# Recognizing the strands of a DUF6504 protein with an antibody Fv

A surface built largely of β-strands asks a binder to satisfy backbone hydrogen-bonding groups while accommodating the side chains between them. At this site on a DUF6504 domain-containing protein from Bacillota, acidic, basic and hydrophobic side chains lay close together, so covering a nonpolar patch risked burying a charge without a partner.

Target sequence: MNKSDKLKVQCREFDQPVFIEIKERVIKVEEILESWHDTGCWWEGESEKVFYRLYCQDGGIREIFQDLSSGQWFLYRIYD

Starting Fv: VH: EVQLVESGGGLVQPGGSLRLSCAASGFTFSDYSMSWVRQAPGKGLEWVSVIFTDGNINYADSVKGRFTISRHNSKNTLYLQMNSLRAEDTAVYYCARVEAIRFVWGQGTTVTVSS VL: DIVMTQSPSFLSASVGDRVTITCRASQGDIGYNLAWYQQKPGKAPKLLIYAAEILESGVPSRFSGSGSGTEFTLTISSLQPEDFATYYCQQFDDDGTYTFGQGTKLEIK

The two are predicted to dock like this:
């Protein structure tokens, strides 16, 4: 499980992820299984994040998030 | 603005050696994989070599054992050491910044191998 | 080793035409790991499409890409004078190597 690894994500309308880039390869998002907001530890300066649980073309399930203050995407969790 | 400037090309005899350089600017050099691609006169594009951000290196079979890719991150410079050159190595050599399958190209430097 | 084969190798067309170029992987499913480049004589290649279908920033919307797995298509919906060039597909293999198609030269009729 990789926490807080920077991730390049390609989005379309309304910033919904359609591709993620892992180890020089692009992987298509087949379905967004779930999404949610998390304010984190705002009292320690942690910014709000939007999380997505993704079903990907390789059969893998991954959780990613976007830090809303920076716009940067991160890989949060890998299932399977 | 991303800029890649190749240098070191020229005329060399078969069996000779040449070192190409690529000066990079406009991005954080150490964050990107870098590649060399060549194009023989009137021919298509041929990938030559890649050096990944983790230091792993791959070569096309046609150059393996003769060419060595390297980089100097503090100098923002990519290199290609070409040894045992052959006439079929005659080409324009492009430096490319790599982000996944996306290549951003320099303008190329010409290598001519002839007797 | 994956060979990328483009069809056609040469194409003659008129301004305003719809043009389709295909690229096929010889073996193995490469997913969406394909890019398209445009190259004009004496110039470096320019990225048009990556991830098989995503238009690079600054590239005109008349260019589009489609396909996945083993067969991919570049389409120019209404050909413009500046689109006469050679087009290449490119893939990334699981073994960490890159391969270009042989190219498609698009000339004015």
């Amino acid at each position: 499980m990789n926490k807080s690894d920077k991730l390049k994500v390609q989005c379309r309308e309304f910033d919904q992820p359609v591709f993620i880039e892992i180890k020089e390869r692009v992987i298509k998002v087949e379905e967004i299984l779930e999404s949610w907001h998390d304010t984190g530890c705002w009292w320690e300066g942690e910014s709000e994040k939007v999380f997505y649980r993704l079903y990907c073309q390789d059969g893998g399930i991954r959780e990613i998030f976007q830090d809303l203050s920076s716009g940067q995407w991160f890989l949060y969790r890998i299932y399977d | 603005e991303v800029q890649l400037v190749e240098s070191g090309g020229g005329l060399v005899q078969p069996g000779g050696s040449l070192r190409l350089s690529c000066a990079a600017s406009g991005f954080t050099f150490s964050d990107y994989s870098m590649s060399w691609v060549r194009q023989a006169p009137g021919k298509g594009l041929e990938w030559v070599s890649v050096i990944f951000t983790d230091g792993n290196i791959n070569y096309a079979d046609s150059v393996k054992g003769r060419f060595t890719i390297s980089r100097h991150n503090s100098k923002n410079t990519l290199y290609l050491q070409m040894n045992s050159l052959r006439a079929e190595d005659t080409a324009v050599y492009y430096c490319a910044r790599v982000e996944a399958i996306r290549f951003v190209w320099g303008q190329g430097t010409t290598v001519t191998v002839s007797s | 080793d994956i060979v990328m084969t483009q069809s056609p190798s040469f194409l003659s067309a008129s301004v305003g035409d719809r043009v389709t170029i295909t690229c096929r992987a010889s073996q193995g499913d490469i997913g969406y790991n394909l890019a398209w480049y445009q190259q004009k004589p004496g110039k470096a290649p320019k990225l048009l499409i990556y991830a098989a279908e995503i238009l690079e920033s600054g590239v005109p919307s008349r260019f589009s890409g489609s396909g996945s797995g083993t067969e991919f298509t570049l389409t120019i919906s209404s050909l413009q004078p500046e689109d006469f060039a050679t087009y290449y597909c490119q893939q990334f293999d699981d073994d960490g190597t890159y391969t270009f198609g042989q190219g498609t030269k698009l000339e004015i009729k």

Binder residues are marked HC (heavy chain) or LC (light chain), and unmarked residues belong to the target. Numbering is sequential along each chain. All structures and binding outcomes described here were predicted by computation, and none was measured in an experiment.

## LC Asn33Trp

The first replacement, LC Asn33Trp, ranked far lower than the starting design. This CDR-L1 asparagine had rested against Arg25 and hydrogen-bonded to the backbone of Val26. With tryptophan, no reliable binding arrangement emerged, perhaps because the bulky indole could not reproduce that bond.

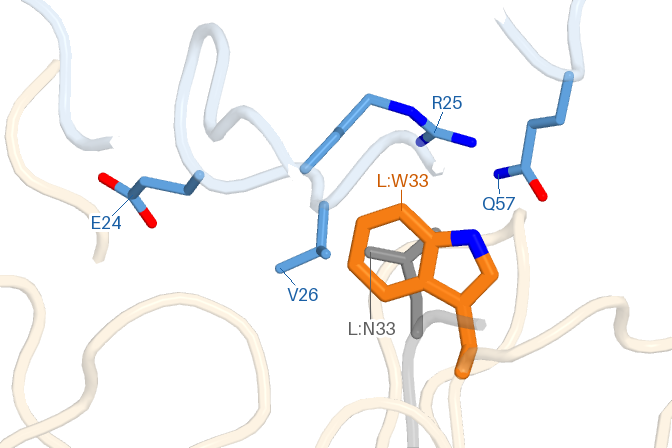
LC Asn33Trp beside Glu24, Arg25, Val26 and Gln57, with the old side chain in gray, the new one in orange and target residues in blue. Dashes in these pictures mark polar contacts in a single prediction; the text counts only contacts that most of the models share.

## LC Phe92Asn

LC Phe92Asn ranked higher and became the best design so far. In CDR-L3, phenylalanine had lain against Glu24 and Arg25. Asparagine instead hydrogen-bonded to the Glu24 backbone and made a backbone hydrogen bond with Arg25. These bonds may have outweighed a nearby loss, as LC Asp94 still touched Arg25 but gave up its salt bridge.

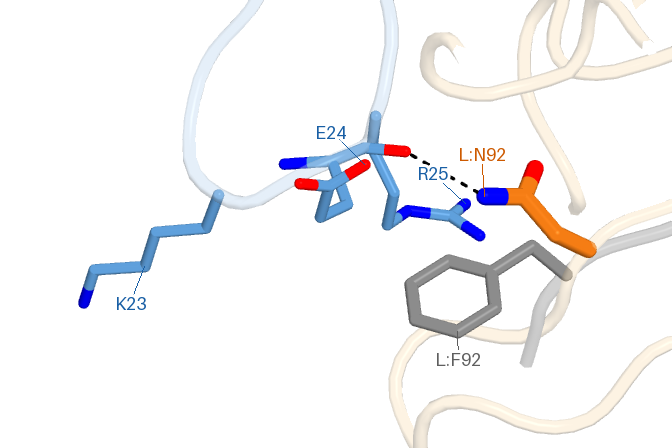
LC Phe92Asn with target residues Lys23, Glu24 and Arg25.

## LC Tyr32Lys

With LC Tyr32Lys, the design ranked far lower. The CDR-L1 tyrosine had spanned Phe19, Lys28 and Gln57, whereas the lysine variant could not be placed with confidence. A flexible cation was probably a poor substitute for a broad ring, especially beside the positive Lys28.

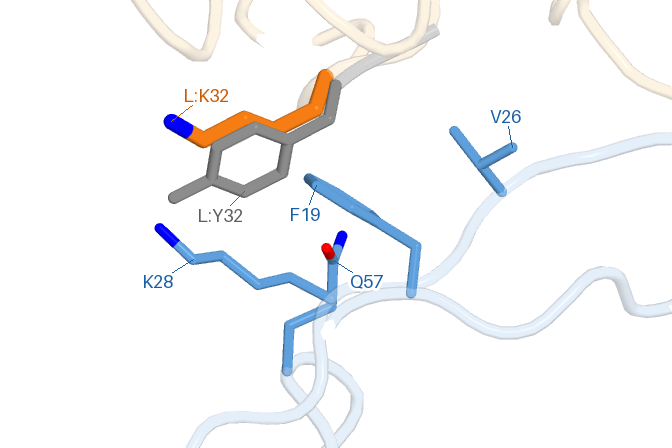
LC Tyr32Lys laid onto the earlier design's pose, with Phe19, Val26, Lys28 and Gln57.

## LC Ile30Gln

LC Ile30Gln left the ranking essentially unchanged and was not kept. Isoleucine in CDR-L1 had only grazed Arg25, while glutamine made a backbone hydrogen bond with it. The added bond brought no evident advantage.

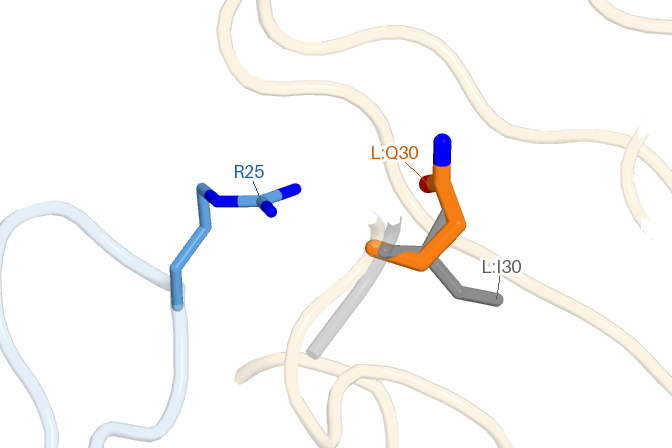
LC Ile30Gln next to the target's Arg25.

## LC Ala51Val

The LC Ala51Val variant ranked lower. The alanine methyl in CDR-L2 had nestled against Phe19 and Val26, and valine left the binding geometry uncertain. Although these neighbors were hydrophobic, the space apparently could not take a branched side chain.

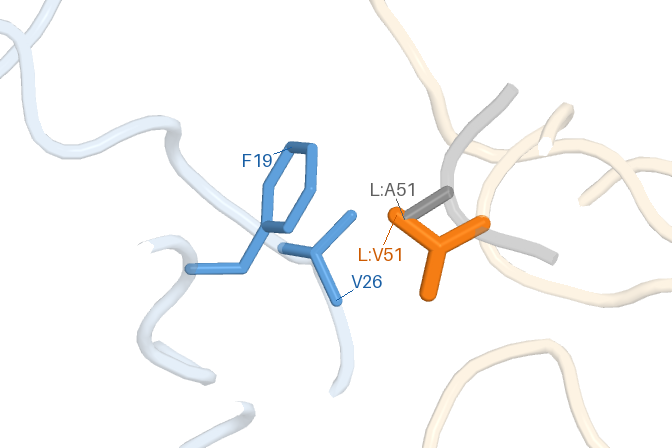
LC Ala51Val with Phe19 and Val26.

## HC Ala100Leu

HC Ala100Leu ranked higher and was carried forward alongside LC Asn92. In CDR-H3, alanine had touched Glu21 and Glu24, with a backbone hydrogen bond to Glu24. Leucine reached across Lys8, Gln10, Glu21 and Val26, and the backbone bond moved to Glu21.

In addition, HC Ile101 came against Arg25, and a close approach between the negative charges of HC Glu99 and Glu21 disappeared. Broader coverage of the strands and reduced repulsion may both have contributed.

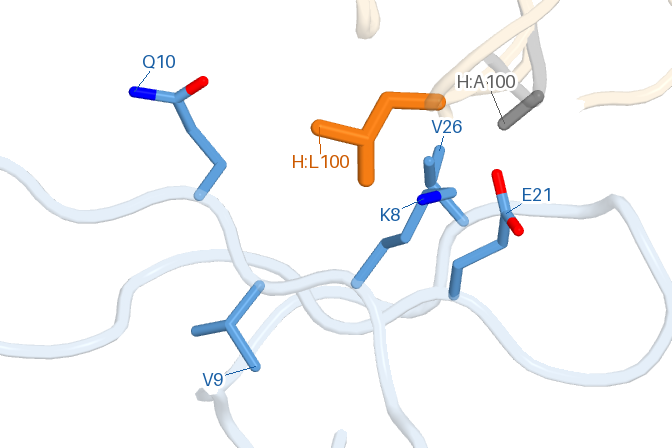
HC Ala100Leu with Lys8, Val9, Gln10, Glu21 and Val26, the old binder laid onto the new pose.

## LC Tyr50Arg

LC Tyr50Arg ranked far below the best design so far. This framework tyrosine had both leaned on Gln10 and hydrogen-bonded to it, and arginine yielded no dependable model of the complex. Arginine can donate hydrogen bonds, so the missing feature may have been the shape or neutrality of the ring.

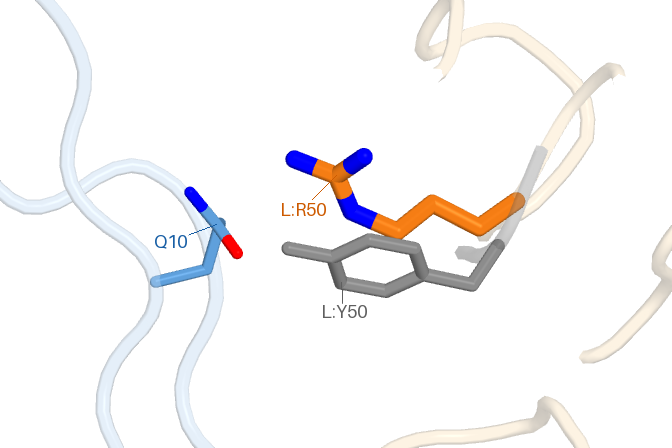
LC Tyr50Arg beside Gln10.

## LC Ile30Leu

The ranking held about level with LC Ile30Leu, and isoleucine stayed. By this step LC Ile30 itself made a backbone hydrogen bond with Arg25, which leucine preserved. That interaction seemed indifferent to where the side chain branched.

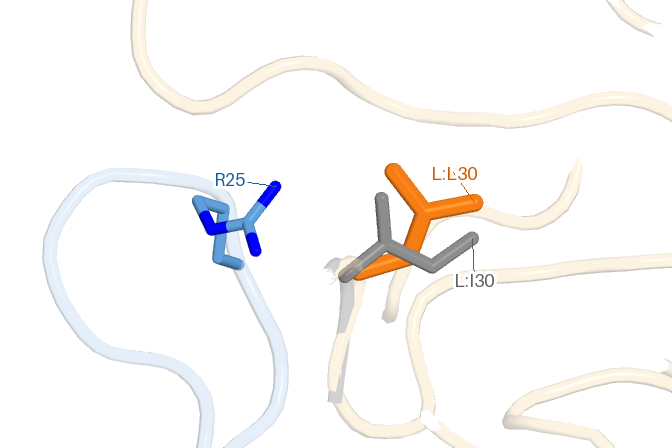
LC Ile30Leu with Arg25.

## LC Asn33Ala

LC Asn33Ala ranked far lower. Alanine removed the amide that had bonded to the Val26 backbone and shortened the side chain that had met Arg25, and no convincing pose remained. Since both a small and a large replacement had fared badly, crowding alone was unlikely to explain this position's sensitivity.

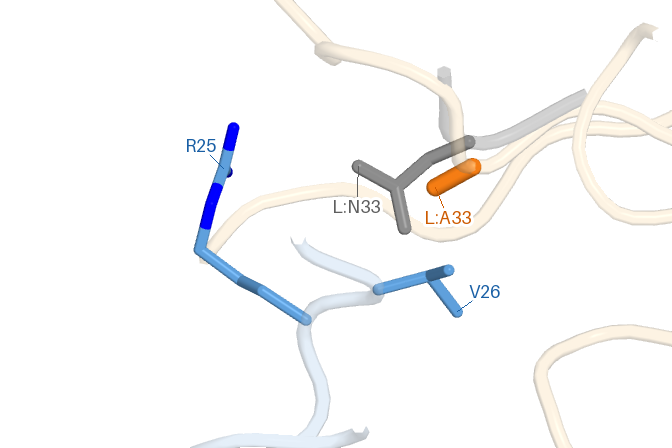
LC Asn33Ala near Arg25 and Val26.

## LC Ile54Gly

A lower rank followed LC Ile54Gly. The CDR-L2 isoleucine had covered Gln10 and Phe19, whereas glycine made no lasting contact. HC Arg102 gained a hydrogen bond to Gln10, but LC Tyr50 lost its own, and HC Ile101 parted from Arg25. LC Ile54 therefore seemed to steady other contacts as well as supplying nonpolar surface.

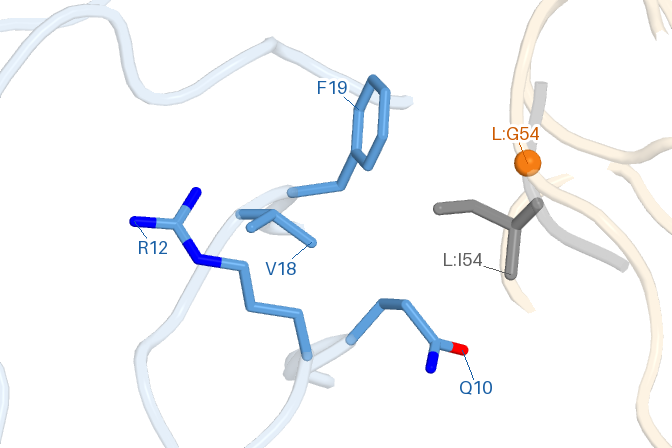
LC Ile54Gly with Gln10, Arg12, Val18 and Phe19.

## LC Asn92Val

LC Asn92Val ranked higher, and valine joined HC Leu100 in the best design so far. It gave up the hydrogen bond to the Glu24 backbone but retained the backbone bond with Arg25. LC Asp94 recovered its salt bridge to Arg25, while HC Leu100 reached Val9 and HC Ile101 reached Val26. The benefit was probably indirect, with a compact nonpolar residue letting its neighbors settle more favorably.

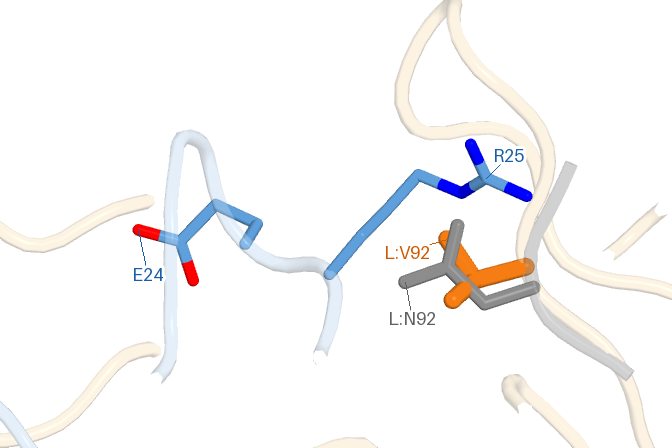
LC Asn92Val beside Glu24 and Arg25.

## LC Asp94Glu

LC Asp94Glu ranked about the same, so aspartate was retained. Both CDR-L3 carboxylates formed a salt bridge with Arg25, suggesting that the flexible ion pair could absorb an extra methylene group.

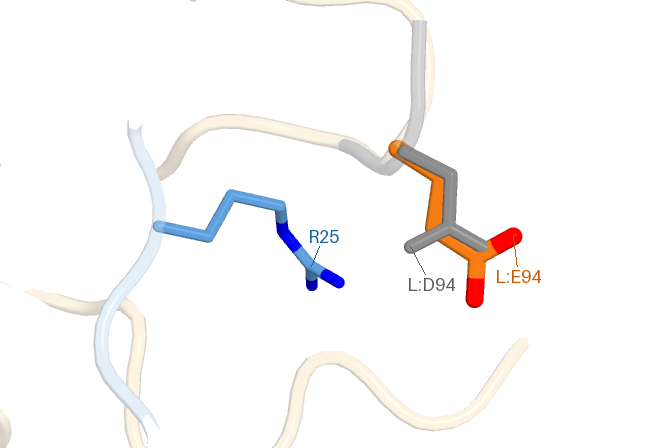
LC Asp94Glu and the target's Arg25.

## LC Ile30Asp

After LC Ile30Asp, the design ranked far lower. The backbone hydrogen bond with Arg25 vanished, aspartate found no stable partner on the target, and HC Leu100 lost touch with Val9. Because glutamine and leucine had been tolerated, the short, charged side chain may have disturbed CDR-L1. A nearby arginine did not guarantee a salt bridge.

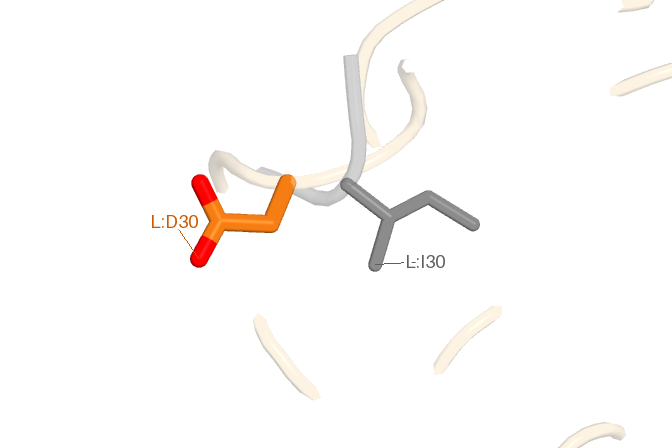
LC Ile30Asp, with the old binder laid onto the new pose and no target residue close enough to draw.

## LC Val92Ser

LC Val92Ser ranked lower. Serine kept the backbone hydrogen bond with Arg25, but the LC Asp94 salt bridge again lapsed into simple contact, as it had with asparagine. That bridge could not be the whole explanation, since the phenylalanine design had also possessed it. Valine may have been favored because it allowed both interactions together.

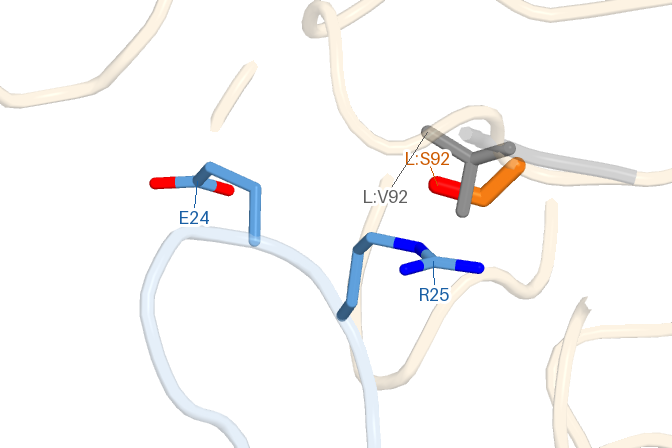
LC Val92Ser with Glu24 and Arg25.

## HC Asn56Asp

HC Asn56Asp made no appreciable difference to the ranking and was not adopted. Neither residue at this CDR-H2 position engaged the target consistently, so the new charge presumably had little to act on.

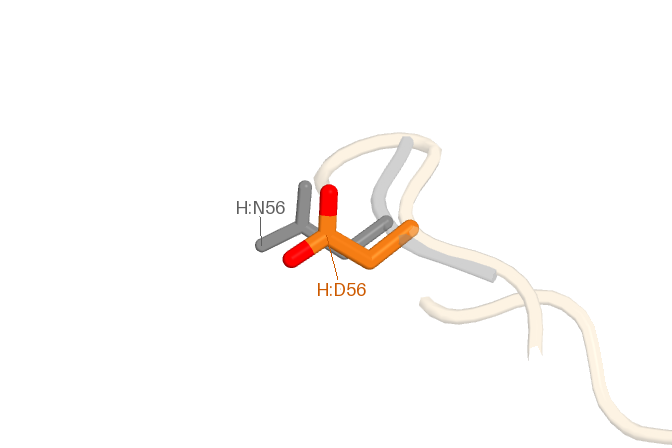
HC Asn56Asp, with no target residue near enough to be shown.

## LC Asn33Gln

The LC Asn33Gln variant ranked lower. Glutamine preserved the Arg25 contact and the hydrogen bond to the Val26 backbone, and also pressed against Val26. However, LC Ile30 lost its backbone bond with Arg25, and HC Leu100 withdrew from Val9. The longer amide apparently made its bond at the expense of the surrounding fit.

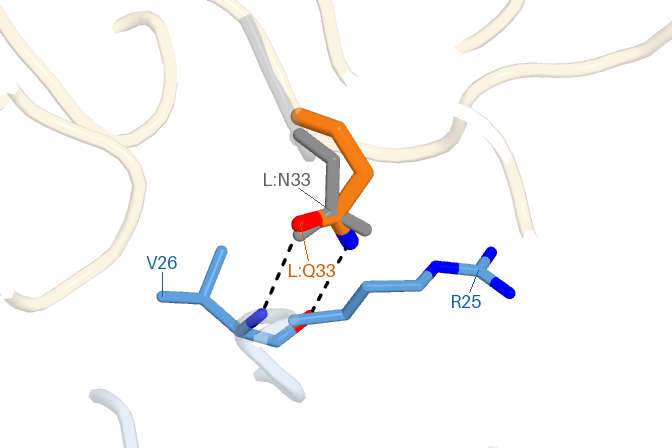
LC Asn33Gln beside Arg25 and Val26.

## HC Ala100Leu/LC Phe92Val

The best design overall carried HC Ala100Leu/LC Phe92Val, the valine having arrived by way of asparagine. It ranked far higher than the start, and its interface was predicted with confidence.

Final Fv: VH: EVQLVESGGGLVQPGGSLRLSCAASGFTFSDYSMSWVRQAPGKGLEWVSVIFTDGNINYADSVKGRFTISRHNSKNTLYLQMNSLRAEDTAVYYCARVELIRFVWGQGTTVTVSS VL: DIVMTQSPSFLSASVGDRVTITCRASQGDIGYNLAWYQQKPGKAPKLLIYAAEILESGVPSRFSGSGSGTEFTLTISSLQPEDFATYYCQQVDDDGTYTFGQGTKLEIK

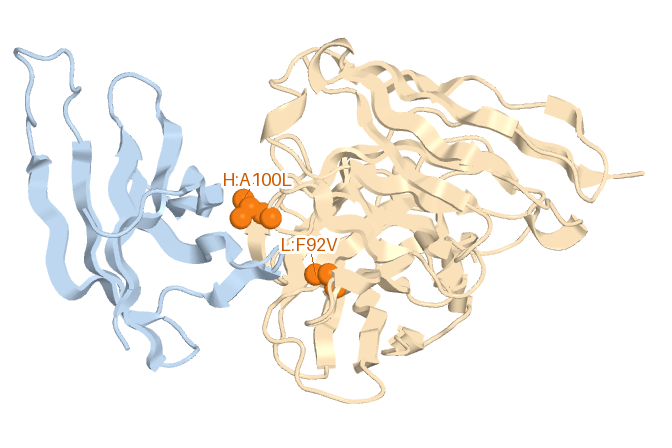
The whole final complex, with the target in pale blue, the binder in pale orange and side chains that differ from the start as orange spheres.

In this model, HC Asp31 paired with Lys6, HC Tyr32 and HC Glu99 lay against Lys8, HC Ser33 and HC Phe52 met Glu24, and LC Glu53 paired with Lys28. None of these binder residues was varied, so their importance remained untested.

Among the tested positions, the predictions favored leucine at HC 100 to cover Lys8, Val9, Gln10 and Val26. Around Phe19 and Gln10, they favored tyrosines at LC 32 and LC 50, a small alanine at LC 51 and a hydrophobic isoleucine at LC 54. Along Arg25 and Val26, they preferred the short amide of asparagine at LC 33 and compact valine at LC 92, while accepting either acid at LC 94 and each uncharged residue tried at LC 30.

They disfavored exchanging those tyrosines for cations, resizing LC Asn33, enlarging LC Ala51, removing the side chain of LC Ile54 or placing aspartate at LC 30. Predicted binding was best served by nonpolar side chains sized to cover the strands while leaving the light chain's bonds to Arg25 and the Val26 backbone intact.